The target is ferredoxin from Actinomycetes.

Target sequence: MNTKIIVDRDKCLGAGLCTLAPSYFELGDDGKVELPHGGDVADGDMREVNDAVTMCPAEAISLQRDA

Starting binder: SRARRYRHPLSRRDFDEIDREMRRLAALDDGFDEMLEILEVVAENLPPAMRRRILKIARRLRRMRSRLSPRERNVIALRLFQAIRRMWLRANQ

Here is the predicted structure of the unmutated complex.
């Protein structure tokens, strides 16, 4: 079971609420969301990552679950 | 003097009171600045790493203020508080 974070940097407003999950999200030099560790989500971290998806005011963050 | 309001670890009652105040301010066109002040007070009562993250976000939101409508910035501030509240409830259950 693999969950990957997908970011749409064009939608990102740069508010940075997602950085409350700092293992998964940072703001880059252009002030937009980046995935410092590639976006793979550990099963134990799904709640934290789902919070970041929900918090994003621009809907710039989503999850892809593949088998 | 702002720090005097919440000198000890925040209680659930404190979060409920703050939630009511944040919601009242979110309905006002000029509520954003006070919402951020409350968030900064909340942050001073949280662990250092979380405090730093919240204060950094608050600083960014102040810089963005003029690029957002009153409603948009109030919604963002309220979302930040609700996220903090959820994280706190998980850690203190």
């Amino acid at each position: 079971m693999n969950t990957k974070i997908i970011v749409d940097r064009d939608k990102c407003l740069g508010a940075g609420l997602c950085t409350l999950a700092p293992s998964y999200f940072e703001l880059g030099d252009d002030g937009k969301v980046e995935l410092p560790h590639g976006g793979d989500v550990a099963d134990g971290d799904m709640r934290e990552v789902n919070d970041a998806v929900t918090m994003c005011p621009a809907e710039a963050i989503s999850l892809q679950r593949d088998a | 003097s702002r720090a005097r309001r919440y000198r000890h670890p925040l209680s659930r009652r404190d979060f409920d009171e703050i939630d009511r105040e944040m919601r009242r301010l979110a309905a006002l066109d000029d509520g954003f600045d006070e919402m951020l002040e409350i968030l900064e007070v909340v942050a001073e009562n949280l662990p250092p790493a979380m405090r730093r993250r919240i204060l950094k976000i608050a600083r960014r939101l102040r810089r963005m203020r003029s690029r957002l409508s009153p409603r948009e910035r109030n919604v963002i501030a309220l979302r930040l508080f609700q996220a903090i509240r959820r994280m706190w409830l998980r850690a203190n259950q």

All structures and changes in binding described here are computed predictions, not measurements.

## Trial 1

R53→L, in helix 4 of the binder, is predicted to be harmless. Leucine rests against the target's L20 and P22 just as arginine does, which suggests that this contact needs a hydrocarbon surface more than a charge. With nothing gained, the starting design remains the incumbent.

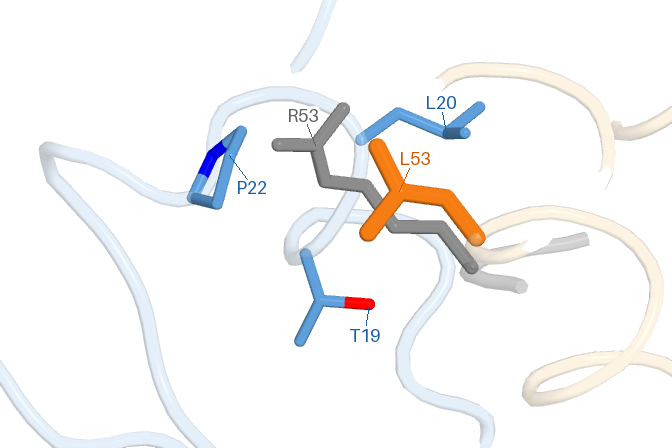
R53→L beside target T19, L20 and P22, with the old side chain gray, the new one orange and target residues blue. Dashes in these pictures mark polar contacts in a single prediction; the text follows the consensus of the predictions, so the two can differ.

## Trial 2

R60→L/R79→W/R86→Y ranks far worse and is discarded. In the incumbent, R60 of helix 4 lies against target A15 and L27. On helix 5, R79 hydrogen-bonds to the backbone of target C56, and R86 forms a salt bridge with target D51. The variant cannot be placed reliably on the target, so the loss of these polar links is only a possible cause.

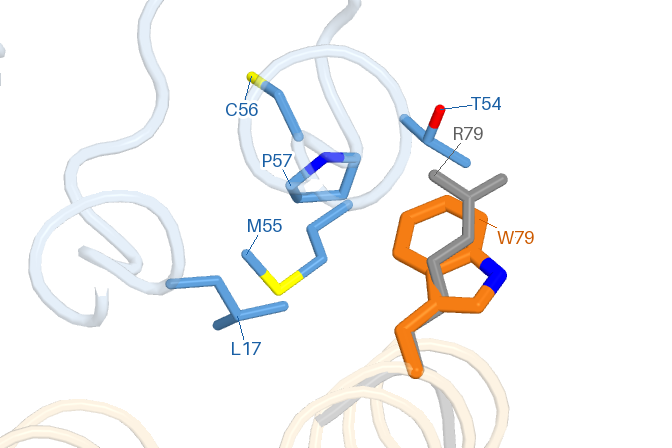
R79→W, overlaid on the incumbent's pose, near target L17 and T54 to P57.

## Trial 3

I57→L/L80→N/R86→F brings a large predicted loss and is dropped. The incumbent's I57, in helix 4, nestles against target G16, L17 and L20, while L80 reaches L17 from helix 5. The swaps reshape one of these nonpolar side chains, make the other polar and remove the salt bridge partner of target D51. Any could matter, but the variant's pose is too uncertain to tell.

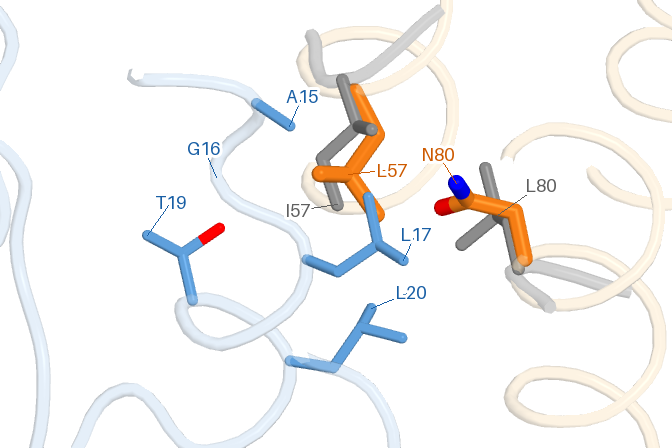
I57→L/L80→N, overlaid on the incumbent's pose, near target G16, L17 and L20.

## Trial 4

R79→K/R86→E/R90→P, all in helix 5, is expected to reduce affinity sharply and is not kept. K79 touches target P57 but lacks arginine's backbone hydrogen bond. E86 sets a negative charge beside target D51, and P90 gives up both a salt bridge to D51 and contact with target R47. Attraction to D51 thus probably turns to repulsion, and proline may also disturb the helix.

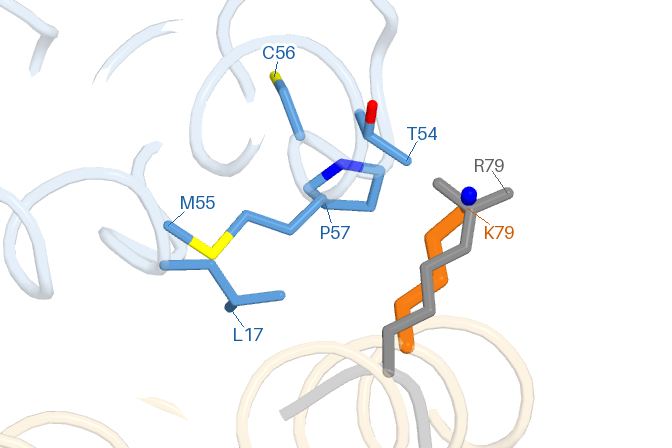
R79→K beside target L17 and T54 to P57.

## Trial 5

M50→R/A58→I/I76→L is predicted to be harmful, so the incumbent stands. In helix 4, position 50 loses a faint touch on target L20, and position 58 makes no lasting contact either way. In helix 5, L76 keeps isoleucine's contacts with target L17 and P57 and adds A15. Binder I54 and R79 gain contacts, but L61 leaves target A15 and L80 leaves L17. This mixed exchange does not clearly explain the loss.

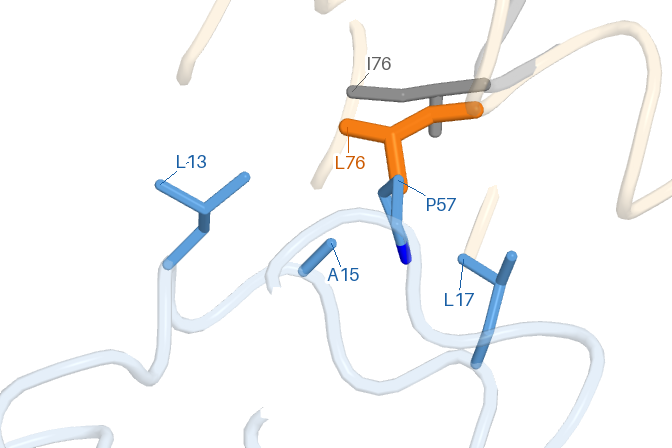
I76→L among target L13, A15, L17 and P57.

## Trial 6

L61→N, in helix 4, is predicted to strengthen binding greatly, and the variant becomes the incumbent. Leucine merely leans on target A15, whereas asparagine keeps that contact and hydrogen-bonds to the A15 backbone. Loops often leave backbone groups exposed, and a short amide seems well suited to this one.

The surroundings adjust too. Binder I54 meets target L20, E72 meets L13, and R60 bonds to the G31 backbone. Meanwhile, binder R53 releases target P22, and R60 and M64 release A15. The gain belongs to this one swap, though perhaps not to its hydrogen bond alone.

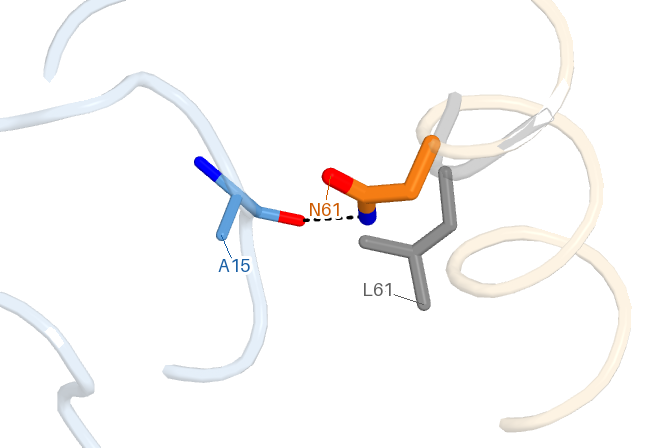
L61→N next to target A15.

## Trial 7

N61→L/R79→S/R90→D ranks far below the new incumbent and is rejected. Restoring leucine removes the bond to target A15 and undoes the previous swap, which likely accounts for part of the loss. In addition, S79 falls short of the backbone of target T54 and C56, where R79 now bonds, and D90 cannot form a salt bridge with target D51.

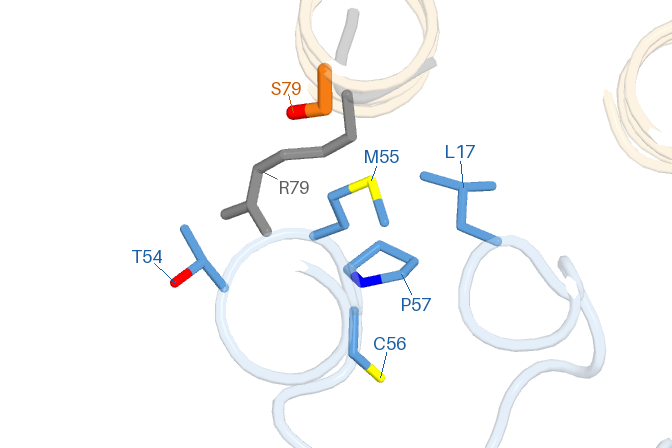
R79→S near target L17 and T54 to P57.

## Trial 8

I76→D/R79→D/R90→Q is predicted to weaken binding severely and goes no further. No dependable pose emerges, so only the old contacts offer clues. Aspartate replaces both a nonpolar residue lying against target A15 and P57 and an arginine donating hydrogen bonds to the target backbone, and it seems unsuited to either role. Q90 also lacks the charge that pairs with target D51.

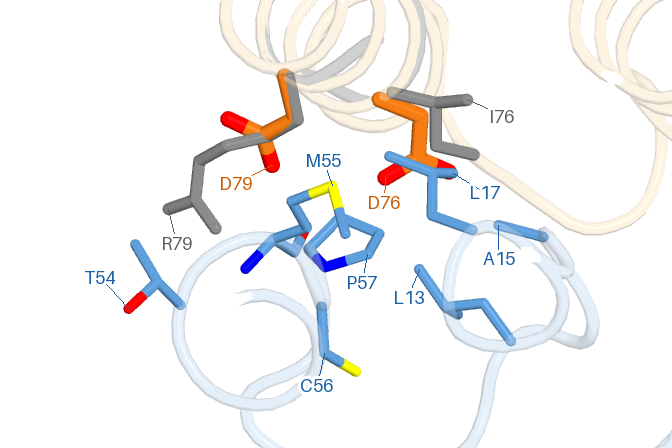
I76→D/R79→D, overlaid on the incumbent's pose, near target A15, L17 and T54 to P57.

## Trial 9

M64→A, in helix 4, leaves predicted binding about the same and is not adopted. The methionine touches the target in the starting design, but has no persistent contact once N61 is present. Alanine has none either, so little appears to be at stake.

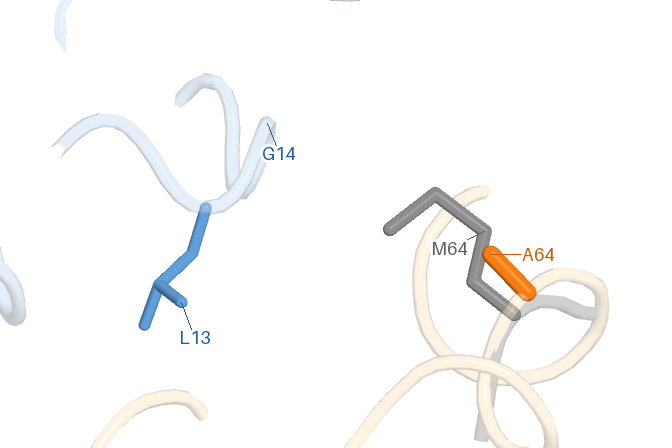
M64→A near target L13 and G14.

## Trial 10

With L80→Q/R86→Q/R90→I the predicted loss is large, and the incumbent stays. Q80 still meets target L17, but offers a polar amide to a nonpolar side chain. Q86 and I90 disengage, leaving target D51 without its salt bridges. The binder shifts, its I54 slipping off target L20 and its R60 off the G31 backbone, which suggests that helix 5 helps to seat helix 4.

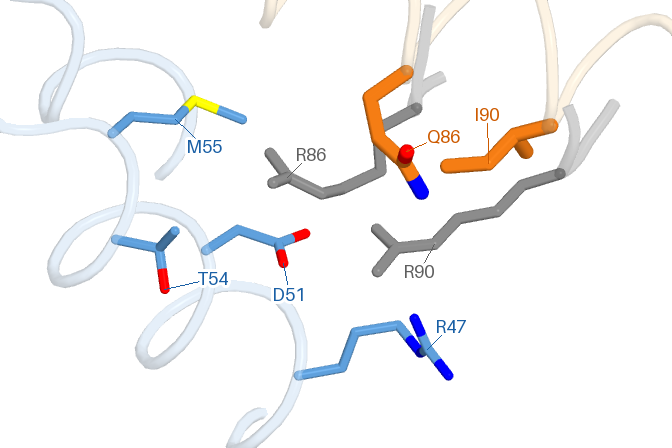
R86→Q/R90→I near target R47, D51, T54 and M55.

## Trial 11

V75→I, in helix 5, makes no appreciable difference to predicted affinity, and valine is retained. Both side chains sit against target P57, and the extra methylene finds no new partner.

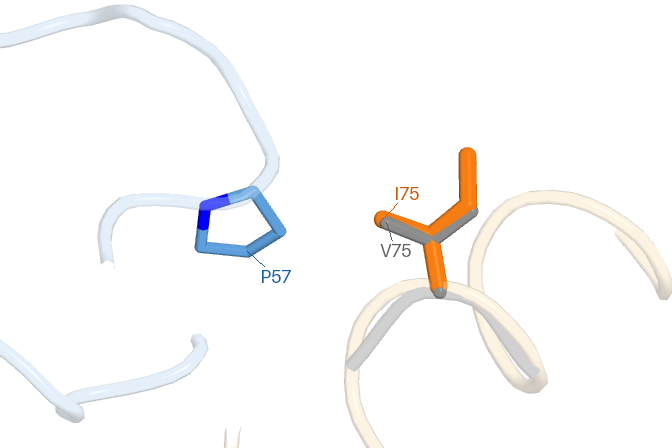
V75→I next to target P57.

## Trial 12

R60→Y ranks level with the incumbent and does not replace it. Tyrosine preserves the contact with target L27 but forfeits arginine's hydrogen bonds to the backbone of target G14 and G31. Either those bonds contribute little, or the ring compensates for them.

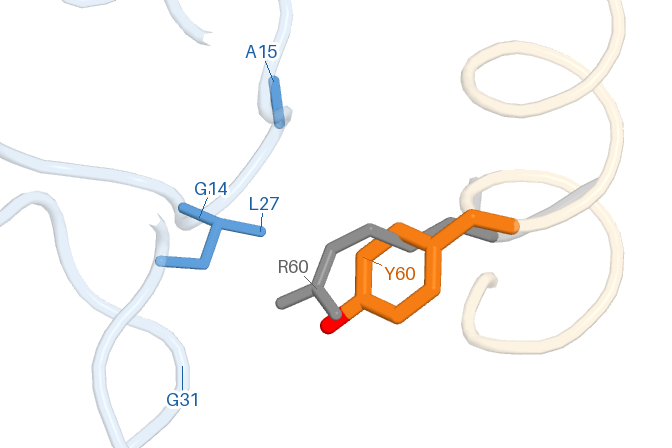
R60→Y among target G14, A15, L27 and G31.

## Trial 13

R60→Q/V75→A/R79→I is expected to reduce affinity considerably and is set aside. Q60 only grazes target L27, and A75 no longer reaches target P57. I79 finds nonpolar partners in target L17 and M55, but its side chain cannot hydrogen-bond to the backbone. Binder E72 and A83 also lose contacts, while R53 regains target P22. The weaker hold around P57 is a plausible cause, though no swap is isolated.

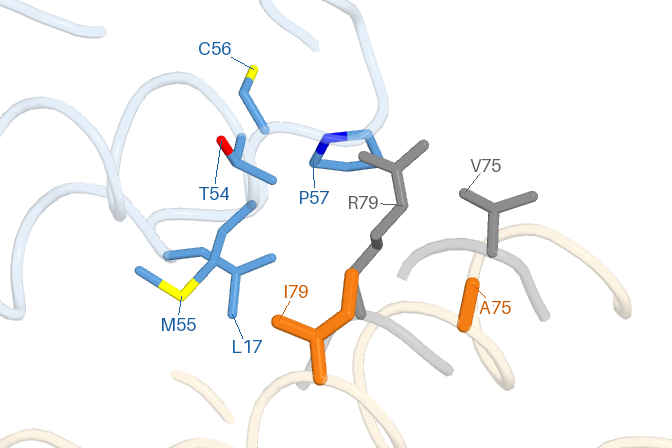
V75→A/R79→I near target L17 and T54 to P57.

## Trial 14

D30→G/V75→R/R86→M yields a predicted gain, and all three swaps pass into the new incumbent. Position 30, in a loop, has no lasting target contact before or after. R75 keeps valine's contact with target P57 and adds a hydrogen bond to its backbone. M86 trades the salt bridge for close contact with target D51 and M55, while R90 still pairs with D51. Binder L68 also gains contact with target L13, and R79 with M55. The new bond and the fuller cover of M55 may both help, but the credit cannot be divided.

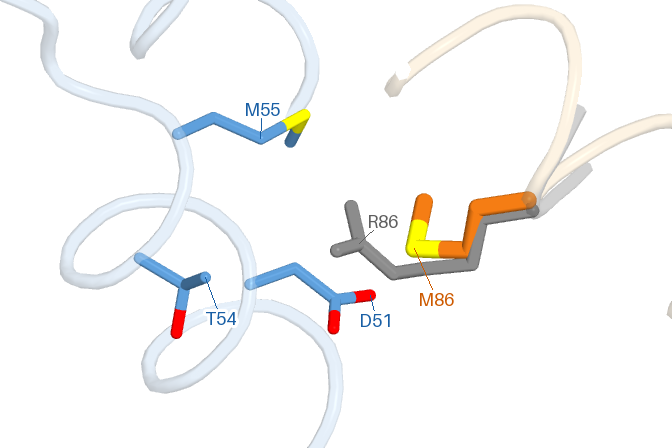
R86→M beside target D51, T54 and M55.

## Trial 15

L68→I/I76→F/M86→E is predicted to be very harmful and is abandoned. The incumbent's L68, in a loop, touches target L13, and I76 fits against target A15 and P57. Phenylalanine may be too bulky there, and glutamate again risks repelling target D51. Both ideas remain conjecture, since the variant has no trustworthy pose.

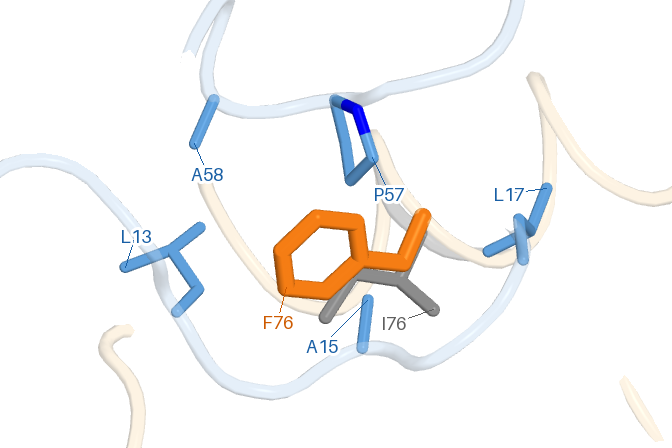
I76→F, overlaid on the incumbent's pose, near target A15, L17 and P57.

## Trial 16

R13→G, in binder helix 2, is predicted to be neutral and is not taken up. Neither residue engages the target. Binder M86 loses its contact with target M55 at no evident cost, so that contact may be marginal.

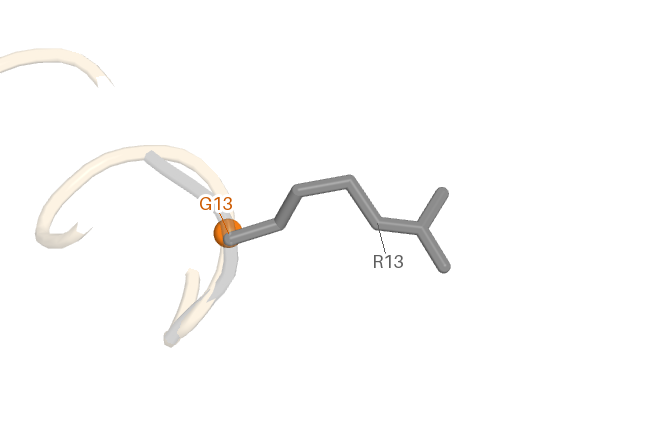
R13→G, with no target residue near enough to draw.

## Trial 17

R60→Y/R75→K/L80→A ranks worse, leaving the incumbent in place. Y60 keeps target L27 but drops the bond to G14, and K75 reproduces arginine's contacts with target P57. A80 scarcely reaches target L17. Binder R53 and M87 also lose interactions with target L20, and R79 with M55. Because R60→Y alone was tolerated earlier, the shortened side chain at 80 is the leading suspect.

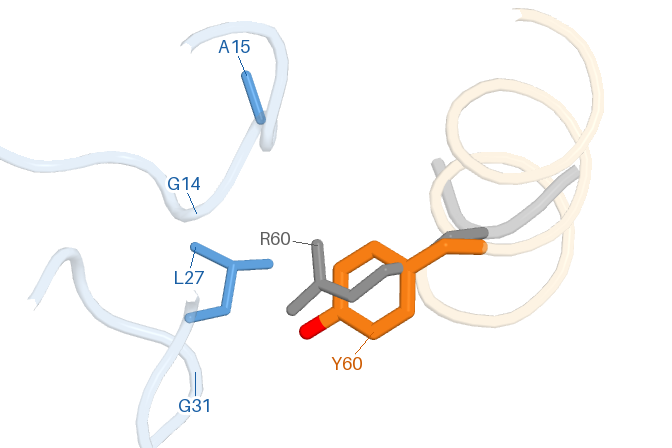
R60→Y near target G14, A15, L27 and G31.

## Trial 18

F15→W, in binder helix 2, is predicted to be harmless but no help, so phenylalanine stays. Neither ring makes a lasting contact with the target, which fits the unchanged result.

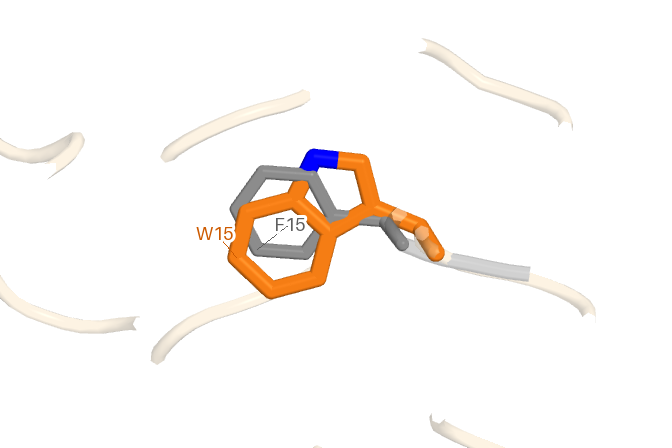
F15→W, with no target residue within drawing range.

## Trial 19

N61→V/L68→Y/R79→V is predicted to weaken binding and is not carried forward. V61 still touches target A15 but loses the backbone bond. V79 lies against target L17 and M55, surrendering arginine's bonds to the backbone of T54, M55 and C56. Y68 adds a bond to the backbone of target L13, apparently too little to offset these losses.

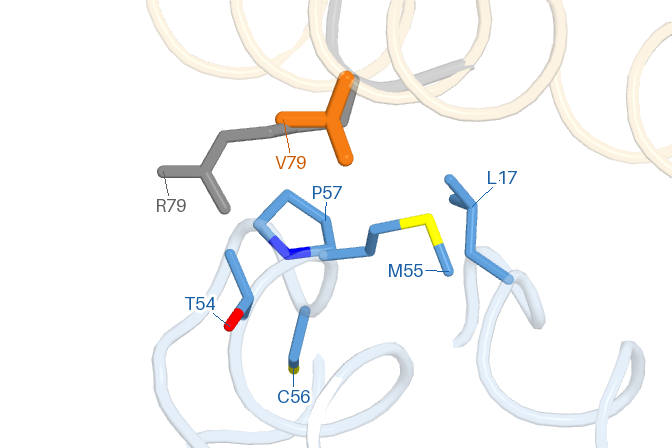
R79→V beside target L17 and T54 to P57.

## What the target favors

The best design overall is the incumbent from trial 14. It carries D30→G/L61→N/V75→R/R86→M and is predicted to bind far better than the starting design, with a confidently modelled interface.

Final binder: SRARRYRHPLSRRDFDEIDREMRRLAALDGGFDEMLEILEVVAENLPPAMRRRILKIARRNRRMRSRLSPRERNRIALRLFQAIRMMWLRANQ

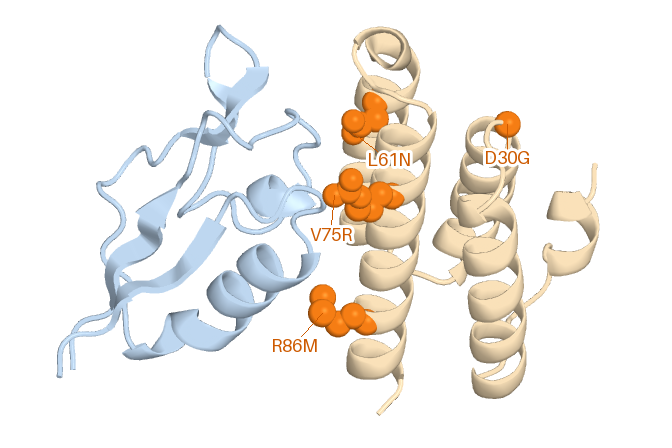
The whole final complex, with the target pale blue, the binder pale orange and side chains that differ from the start as orange spheres.

The predictions favor a binder whose helices 4 and 5 combine nonpolar contact with hydrogen bonds to the target's backbone. Asparagine at 61, bonding to target A15, has the clearest support. Arginine at 79 bonds along target T54 to C56, and every variant lacking it ranks worse, although each carries other swaps too. At 75, a long basic side chain can bond to target P57.

Between these polar anchors, the favored design keeps aliphatic side chains: I54, I57 and M87 against target L20, I57 and L80 against L17, and I76 against A15 and P57. Near target D51, it keeps a positive charge at 90 and accepts methionine at 86. Binder positions 53, 60 and 64 tolerate the single swaps tried, as do 13 and 15 outside the interface.

The combined swaps suggest avoiding acidic residues at 86 or 90, small or polar residues at 80, charge or extra bulk at 76, and any replacement at 61 or 79 that gives up the backbone hydrogen bonds.